Editing an antibody against a Ferrovibrio copper-binding protein

The target is a copper-binding protein from Ferrovibrio sp.: MKKLILATALFLALGGTGLDAFAQMMGKGEGEIRKVDKEASKITIKHGPIEGMDMPGMTMVFQVRDPGLLDKAKVGETVNFTVTKDSGAMVVTSVEPKK

The starting antibody Fv, with heavy and light chains each numbered sequentially: VH: EVKLLESGGGLVQPGGSQKLSCAASGFTFSDYPMSWVRQAPGKGLEWIGEINLDGSTTNYTPSLKDKFIISRDNAKNTLYLQMSKVRSEDTALYYCARMDITELDYWGQGTTLTVSS VL: DIVMTQAAFSNPVTLGTSASISCRSSKSLVGYDGNTQLYWYLQKPGQSPQLLIYQLSNRASGVPDRFSSSGSGTDFTLRISRVEAEDVGVYYCAQAYNLTITFGGGTKLEIK

Here is the predicted structure of the unmutated complex.
């Protein structure tokens, strides 16, 4: 039996961009920014239900990986945002003013 | 010194309308969400609802949603509570409160609304 | 809807001793971010409410360290060490887990 074939298939499967994982875990929400913490890379949003996730409306702290997102975020602003679940953390991936 | 001063209470008849005001000073009013809370005589606290910084979004206790309208005028540093179709059960002391994220960190002294029976 | 339950009265306490005030929620107040959305307010006789504790265990500005709060996702306790005469009043727990705030019925602390 040749074990090398299984190892090669696994490496090729891991070489993807991870788009399928993001698509499966991506949520869309709407809410008000209540706090921006640039030093901790966190944003607090009081939001309605998150579409694509089983999450009701609440106020919670999200992680942010993109520092440019935090520079654009303003406390008090009502936004549309996207969020993904990454390693047990909720990460905001985009923020846009609601018009 | 953060100060919140409610006004506009008094005696109203059942079925009437009333508008309460809360004058804010000692802080940048437009930087904070605000809440209204009421307390019937001898009873506990009941949260009415909140309004965000620019007034574009409100949240209410669901059973009170159709009775109350919260608004604000940031140019006048004033929070408002519009009441309609008041009943004797609406007799209460009405507080405004400043919010820090979600907690009510400063409260006014309240204004009393009395609905004649 | 989340229901917050408190007993209306605590047992009267002797000045300088400890008191405990219990609160129970009908569902877990632990948010998806791991923060517990439980709050304590004190209303002294003839006064407006004041914030004591936010997010389970954080004391508000100016609150003495003899006030502490702990709990699980549904069962919470406010502890007051070395009770003073100024601690008399009604203690309210509150949830802010969802988009609303719900107070408990309040627990009156009495000095014997």
């Amino acid at each position: 039996m040749k074990k090398l074939i299984l190892a090669t298939a696994l490496f090729l499967a891991l070489g993807g961009t991870g788009l399928d994982a993001f698509a499966q875990m991506m949520g869309k929400g709407e809410g008000e920014i209540r706090k921006v913490d640039k030093e901790a890379s966190k944003i607090t949003i009081k939001h309605g239900p998150i579409e694509g996730m089983d999450m009701p409306g609440m106020t919670m702290v999200f992680q942010v990986r993109d520092p440019g997102l935090l520079d654009k975020a303003k406390v008090g602003e009502t936004v549309n945002f996207t969020v993904t679940k990454d390693s047990g953390a909720m990460v905001v991936t985009s923020v846009e003013p609601k018009k | 010194e953060v100060k919140l001063l409610e006004s506009g209470g008094g005696l109203v008849q059942p079925g009437g309308s009333q508008k309460l005001s809360c004058a804010a000073s000692g802080f940048t009013f437009s930087d904070y969400p605000m809440s209204w809370v009421r307390q019937a005589p001898g009873k506990g606290l009941e949260w009415i609802g909140e309004i965000n910084l620019d007034g574009s979004t409100t949240n209410y206790t669901p059973s009170l949603k159709d009775k109350f309208i919260i608004s604000r005028d940031n140019a006048k540093n004033t929070l408002y509570l519009q009441m309609s179709k008041v009943r004797s059960e609406d007799t209460a002391l009405y507080y405004c409160a400043r919010m820090d994220i979600t907690e009510l960190d400063y409260w006014g002294q309240g204004t009393t609304l009395t609905v004649s029976s | 809807d989340i229901v917050m339950t408190q007993a209306a009265f605590s047992n009267p306490v002797t000045l300088g001793t400890s008191a405990s005030i219990s609160c129970r929620s009908s569902k877990s107040l632990v948010g998806y971010d791991g923060n517990t959305q439980l709050y304590w307010y004190l209303q002294k006789p003839g006064q407006s409410p004041q914030l004591l504790i936010y997010q389970l265990s954080n004391r508000a500005s100016g609150v003495p360290d003899r006030f502490s709060s702990s709990g699980s996702g549904t069962d919470f306790t406010l502890r007051i060490s070395r009770v003073e005469a100024e601690d008399v009043g009604v203690y309210y727990c509150a949830q802010a887990y969802n988009l609303t705030i719900t107070f408990g019925g309040g627990t009156k602390l009495e000095i014997k």

All structures and binding effects described here are computed predictions, not measurements.

Trial 1 makes two edits, heavy E50→A and heavy I101→D. E50 forms salt bridges with target R34 and K46, while I101 hydrogen-bonds through its backbone to target R34 and packs against K35. Is this variant predicted to gain or lose affinity compared with the starting design?

Result: It loses a great deal, and the start remains the working design. No reliable bound structure emerges. Removing an acid from between two basic residues could be costly, as could charging a hydrophobic packing position, but the trial cannot separate the two.

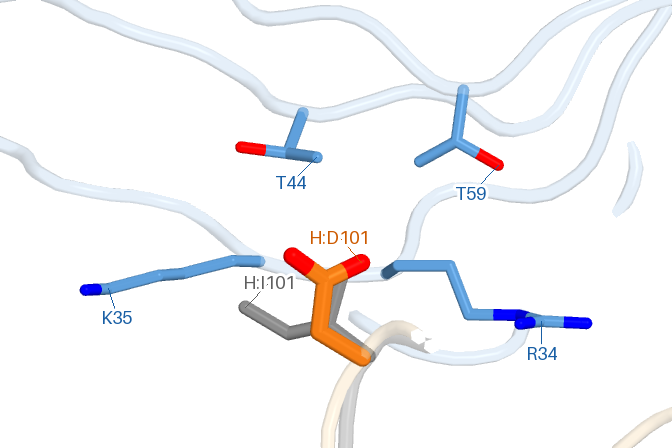
Heavy I101→D, laid onto the earlier design's pose near target R34, K35, T44 and T59, with the old side chain gray, the new one orange and the target blue. These views use one predicted model apiece and draw its polar contacts as dashes; the description keeps to bonds found in a majority of the models.

Trial 2 is light D33→N. This CDR-L1 aspartate rests against target M60 and V61 and hydrogen-bonds to the V61 backbone. Should the variant be expected to bind worse than the working design?

Result: Yes, far worse, and the edit is dropped. The complex cannot be modelled with confidence. Asparagine is nearly the same size, so the loss suggests that the charged carboxylate matters, perhaps as a stronger acceptor for the backbone hydrogen bond.

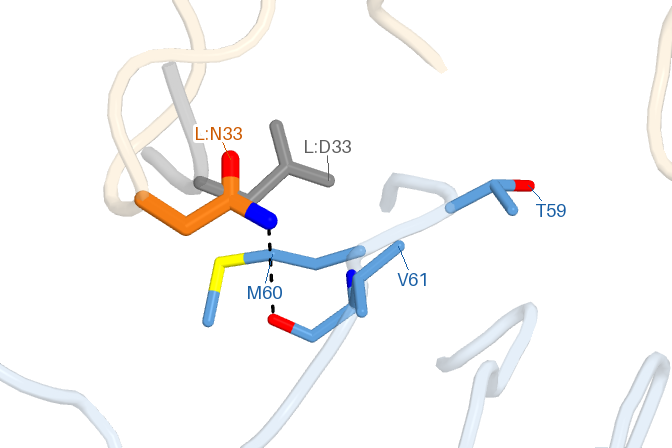
Light D33→N beside target T59, M60 and V61.

Trial 3 introduces heavy T57→R in CDR-H2, where the threonine only grazes target T78. What happens to predicted binding?

Result: It stays put, and T57 is retained. The arginine forms a salt bridge with target E30 and packs against T78. At the rim of an interface, such a bridge may only repay the cost of immobilizing a long side chain and displacing its water.

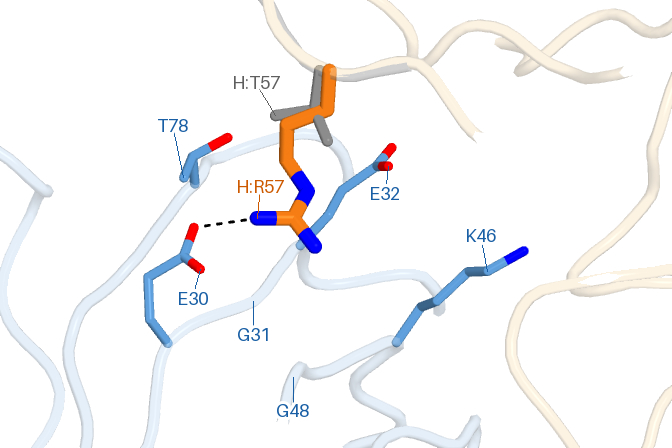
Heavy T57→R with target E30, E32 and T78 among its neighbors.

Trial 4 pairs heavy I101→F with light L99→T. I101 contacts target R34 and K35. L99, in CDR-L3, lies against target K46, G57 and M58 and makes a backbone hydrogen bond to K46. Is the variant predicted to bind less or more avidly?

Result: Much less avidly, so neither edit is kept. The model finds no dependable docking arrangement. Phenylalanine may crowd its site, or the shorter, polar threonine may give up useful packing, and either or both could be responsible.

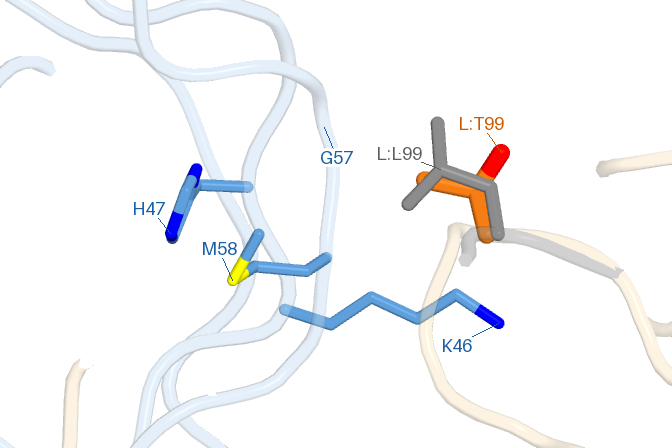
Light L99→T near target K46, H47, G57 and M58.

Trial 5 is heavy T102→D. The threonine sits in CDR-H3 and packs against target T59. Does predicted affinity rise or fall?

Result: It rises, and the edit joins the working design. The aspartate keeps that packing, adds a hydrogen bond to T59 and forms a salt bridge with target K46. These polar contacts probably explain the gain. Elsewhere, heavy N52 and the heavy L53 backbone gain hydrogen bonds to target E32, heavy D54 comes near that like charge, and light L99 loses its backbone bond to K46.

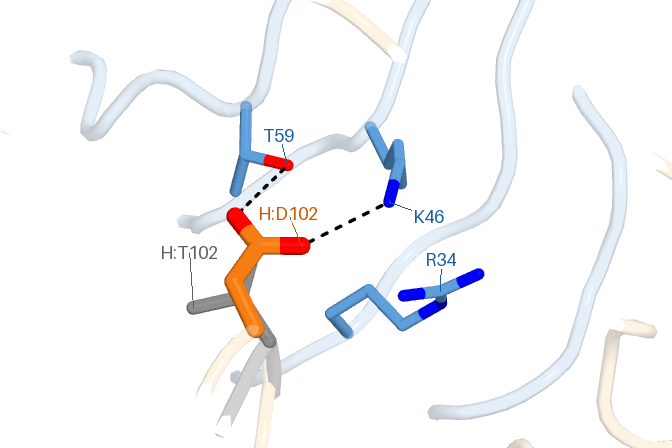
Heavy T102→D with target R34, K46 and T59.

Trial 6 makes light D33→E, replacing the aspartate that contacts target M60 and bonds to the V61 backbone. Should we expect worse binding than with the working design?

Result: Yes, much worse, so D33 stays. Glutamate still packs against M60 and V61, but the backbone hydrogen bond disappears. Heavy N52 also loses its bond to target E32, and light Y97 its packing on target M58. Charge alone is apparently not enough, since one extra methylene seems to misplace the carboxylate.

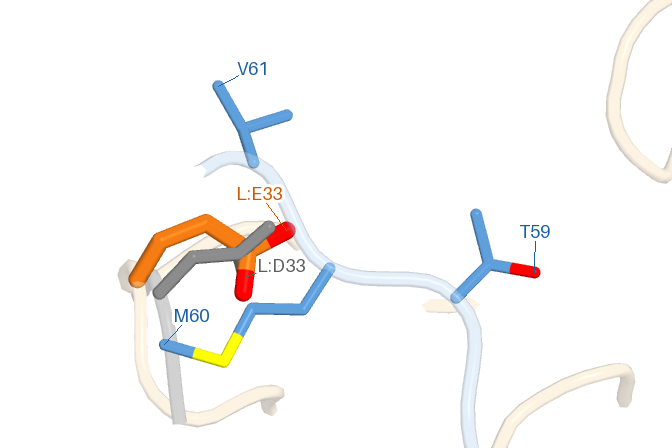
Light D33→E beside target T59, M60 and V61.

Trial 7 introduces heavy N59→V at a CDR-H2 position that brushes target K46. How does modelled binding respond?

Result: It is essentially unchanged, and the edit is not adopted. Valine makes no persistent contact with the target, and the asparagine probably had little to contribute.

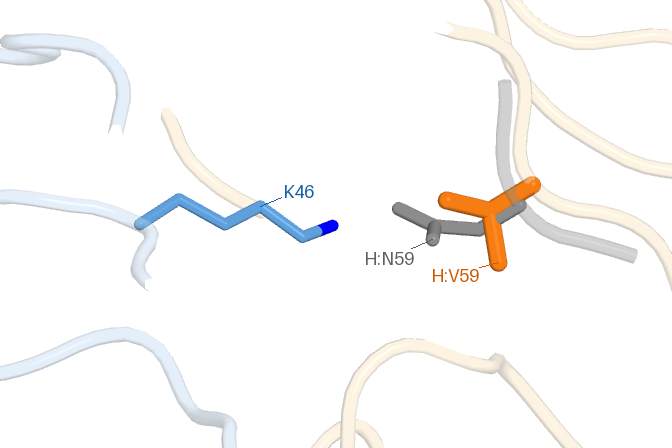
Heavy N59→V near target K46.

Trial 8 applies light D33→N to the working design that carries heavy D102. Light D33 contacts target M60 and V61, including the V61 backbone. Is the predicted binding less or more avid?

Result: Far less avid, and the edit is discarded. As in trial 2, no trustworthy complex is obtained. Together with the glutamate result, this suggests that the position needs both the charge and the short reach of aspartate.

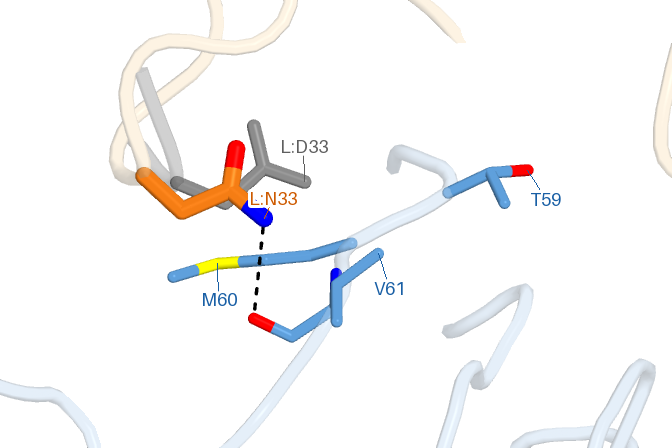
Light D33→N with target T59, M60 and V61.

Trial 9 is heavy N52→G. This CDR-H2 asparagine packs against target E32 and hydrogen-bonds to it. Is the variant expected to gain or lose affinity?

Result: It gains, and G52 enters the working design. Glycine has only glancing contact with target E32 and R34, but heavy S56 now hydrogen-bonds to target T78, and heavy E50 packs against target K46. Removing the side chain may let the loop settle more favorably, outweighing the lost bond.

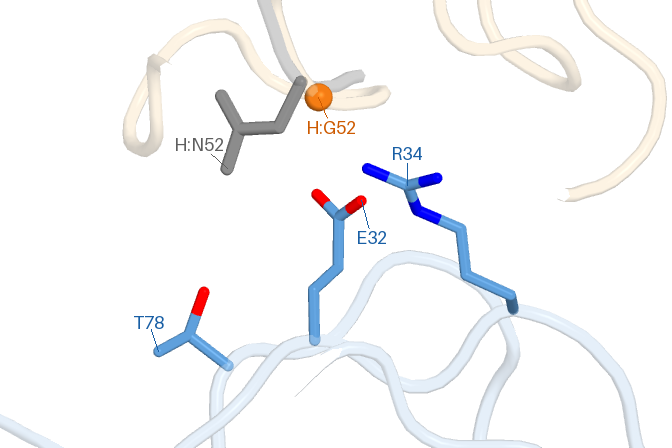
Heavy N52→G near target E32, R34 and T78.

Trial 10 makes heavy D31→K in CDR-H1, where the aspartate has no lasting contact with the target. Should predicted binding be worse than the working design's?

Result: No, it is about the same, and the edit is set aside. Lysine finds no steady partner either, which probably explains why reversing the charge matters so little.

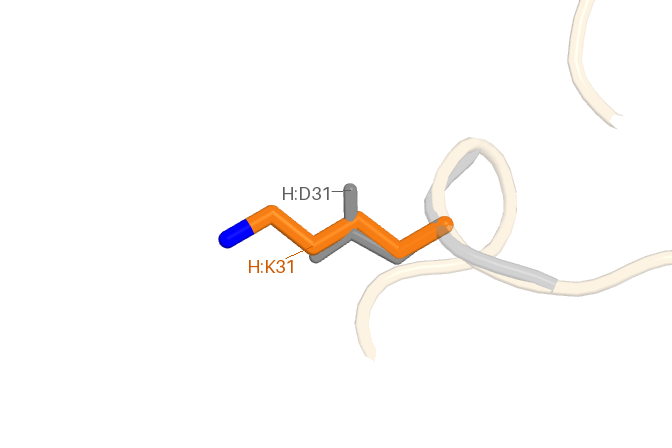
Heavy D31→K, with no target residue close enough to be drawn.

Trial 11 introduces heavy I101→V. The isoleucine now packs against target R34, K35 and T44, with its backbone bonded to R34. What happens to computed binding?

Result: It holds level, and I101 remains. Valine loses the T44 contact but preserves the others. The methyl group that distinguishes these two branched side chains appears dispensable.

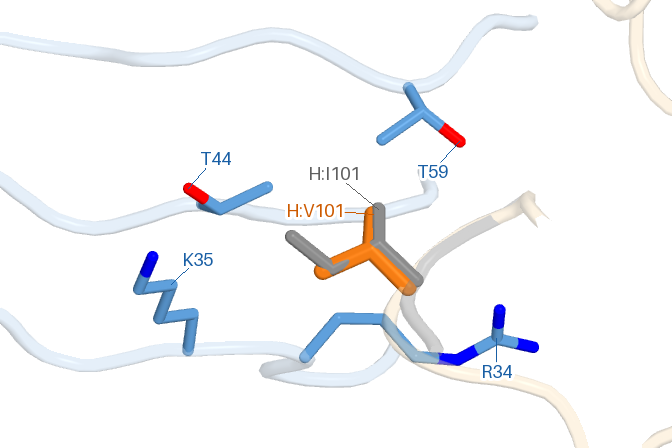
Heavy I101→V with target R34, K35, T44 and T59.

Trial 12 combines heavy D31→K with heavy L53→A. D31 makes no steady target contact, while L53 packs against target V75 and G76 and bonds through its backbone to target E32. Is the variant predicted to bind less or more avidly?

Result: Much more avidly, and both edits are carried forward. A53 keeps the E32 bond and the G76 packing, and K31 lightly contacts V75 and G76. Heavy D54 gains hydrogen bonds to both the side chain and the backbone of target T78. A smaller residue at 53 may let CDR-H2 draw closer. Since D31→K alone changed little, L53→A is the likelier driver, though it is not tested alone and may depend on the lysine.

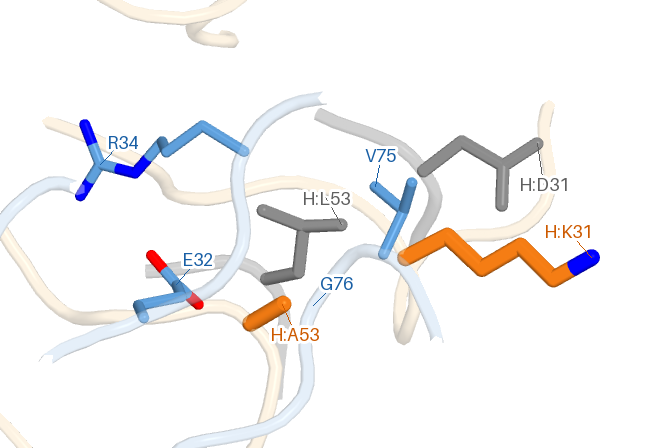
Heavy L53→A and heavy D31→K near target E32, R34, V75 and G76.

Trial 13 is light Y97→N, in CDR-L3. The tyrosine by now only skims target M58. Is affinity predicted to go up or down?

Result: Neither; it is conserved, and Y97 stays. Asparagine makes a similarly faint contact, suggesting that the aromatic ring does little for this interface.

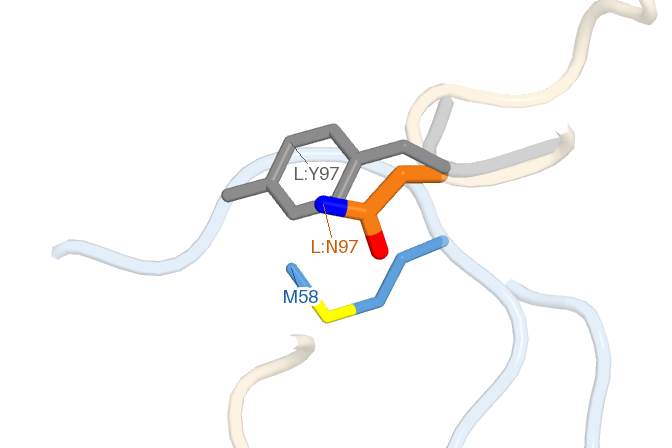
Light Y97→N near target M58.

Trial 14 makes heavy N59→L, replacing an asparagine in marginal contact with target K46. Should we expect the variant to bind worse?

Result: No, about the same, so the working design is unchanged. Leucine also just reaches K46, while heavy E50 loses its packing against that lysine. As with valine, a hydrophobic side chain seems to find nothing useful to cover.

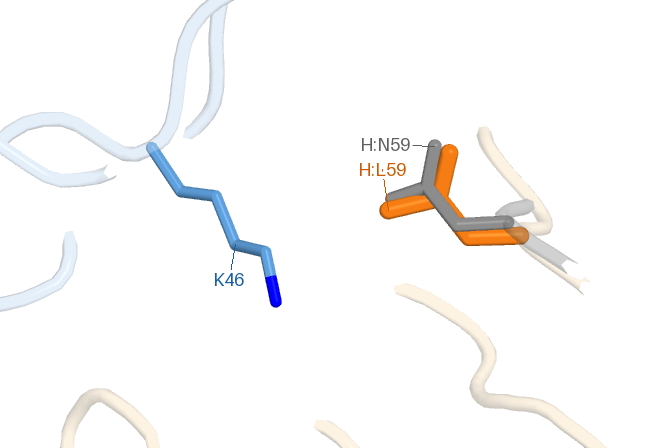
Heavy N59→L near target K46.

Trial 15 introduces light Y32→M and light L99→F. Y32, in CDR-L1, lies against target M55, P56, M58 and M60, and L99 against target K46, G57 and M58. What happens to predicted binding?

Result: It decreases, and both edits are dropped. M32 still meets the three methionines but loses P56, and F99 loses M58. Each gives up some packing on this largely hydrophobic patch, so this trial alone cannot apportion the loss.

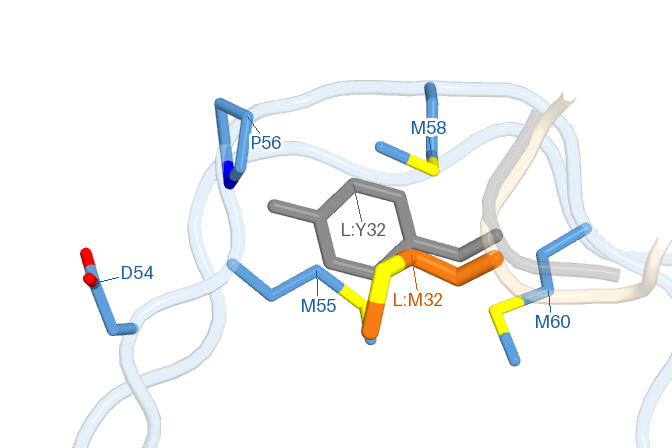
Light Y32→M with target D54, M55, P56, M58 and M60.

Trial 16 is heavy T57→H. The threonine lies at the edge of contact with target T78. Is modelled binding less or more avid than the working design's?

Result: About equally avid, and T57 is kept. Histidine makes only the same slight contact. With arginine also neutral, this looks like a tolerant peripheral position.

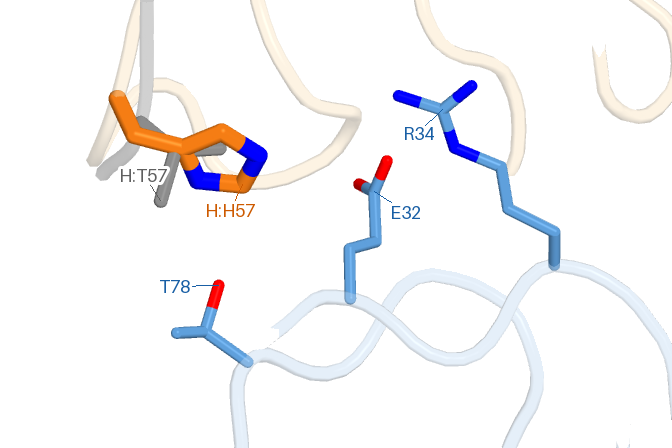
Heavy T57→H near target E32, R34 and T78.

Trial 17 pairs heavy D102→N with light N98→T. D102 now forms salt bridges with target R34 and K46, and both packs against and hydrogen-bonds to target T59. N98 grazes target K46 and G57. Is the variant predicted to gain or lose affinity?

Result: Neither; affinity is roughly conserved, and the edits are not taken up. N102 gives up the salt bridges but hydrogen-bonds to K46 and T59. T98 just touches G57, and light L99 regains its backbone bond to K46. Hydrogen bonding may matter more than charge at heavy 102, although compensation from the light chain cannot be excluded.

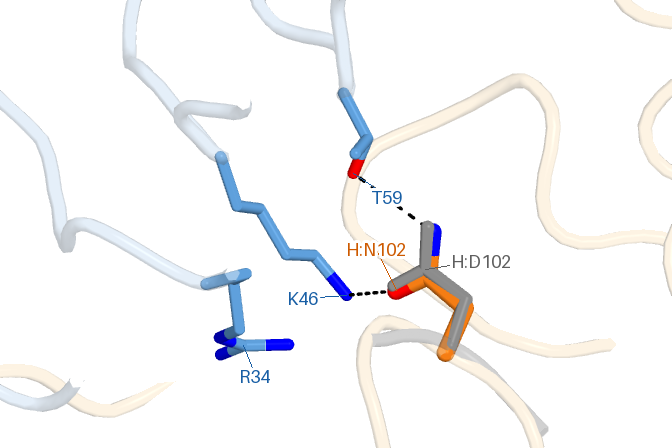
Heavy D102→N with target R34, K46 and T59.

Trial 18 makes light L99→F by itself. The leucine packs against target K46, G57 and M58. Should predicted binding be worse than the working design's?

Result: Yes, it is worse, and L99 stays. The ring keeps K46 and G57 and reaches target H47 and G48, but loses M58. The new contacts apparently do not replace leucine's fit against that methionine. This edit could account for the decline in trial 15, leaving the effect of light Y32→M unresolved.

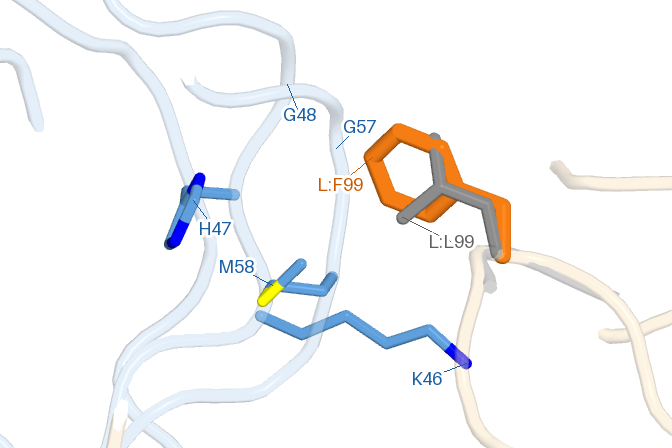
Light L99→F with target K46, H47, G48, G57 and M58.

The best design overall comes from trial 12 and carries heavy D31→K, N52→G, L53→A and T102→D. It is predicted to bind far better than the start, with a confidently modelled interface.

Its sequence is: VH: EVKLLESGGGLVQPGGSQKLSCAASGFTFSKYPMSWVRQAPGKGLEWIGEIGADGSTTNYTPSLKDKFIISRDNAKNTLYLQMSKVRSEDTALYYCARMDIDELDYWGQGTTLTVSS VL: DIVMTQAAFSNPVTLGTSASISCRSSKSLVGYDGNTQLYWYLQKPGQSPQLLIYQLSNRASGVPDRFSSSGSGTDFTLRISRVEAEDVGVYYCAQAYNLTITFGGGTKLEIK

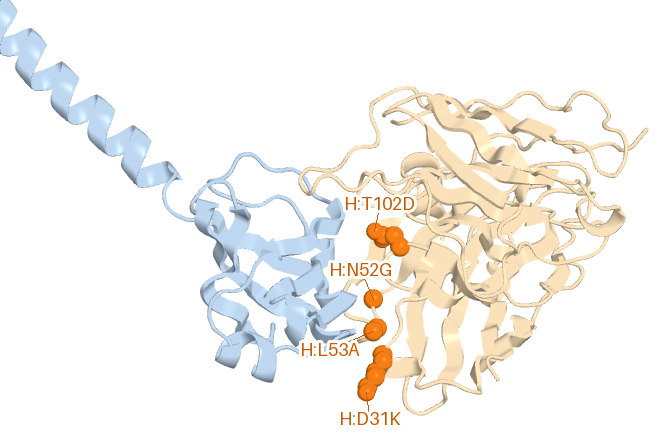
The whole final complex, with the target pale blue, the binder pale orange and the side chains that differ from the start as orange spheres.

Against the target's basic R34 and K46, the predictions favor a polar heavy-chain surface. Heavy E50 and D102 form salt bridges with both, although asparagine at 102 is tolerated alongside light N98→T. Heavy P33 packs against R34, and isoleucine or valine suits heavy 101, beside R34 and K35. Along target E32, G76 and T78, they favor small residues at heavy 52 and 53, with heavy D54 and S56 hydrogen-bonding to T78.

On the target's methionine-rich stretch, the predictions most clearly favor aspartate at light 33, bonded to the V61 backbone. They also support leucine at light 99 against M58, while light Y32 covers M55, P56, M58 and M60. The substitutions to avoid are asparagine or glutamate at light 33 and phenylalanine at light 99, along with the pairs heavy E50→A with I101→D and heavy I101→F with light L99→T. The edits tried at heavy 57, heavy 59 and light 97 offer little predicted benefit, even when they add a salt bridge.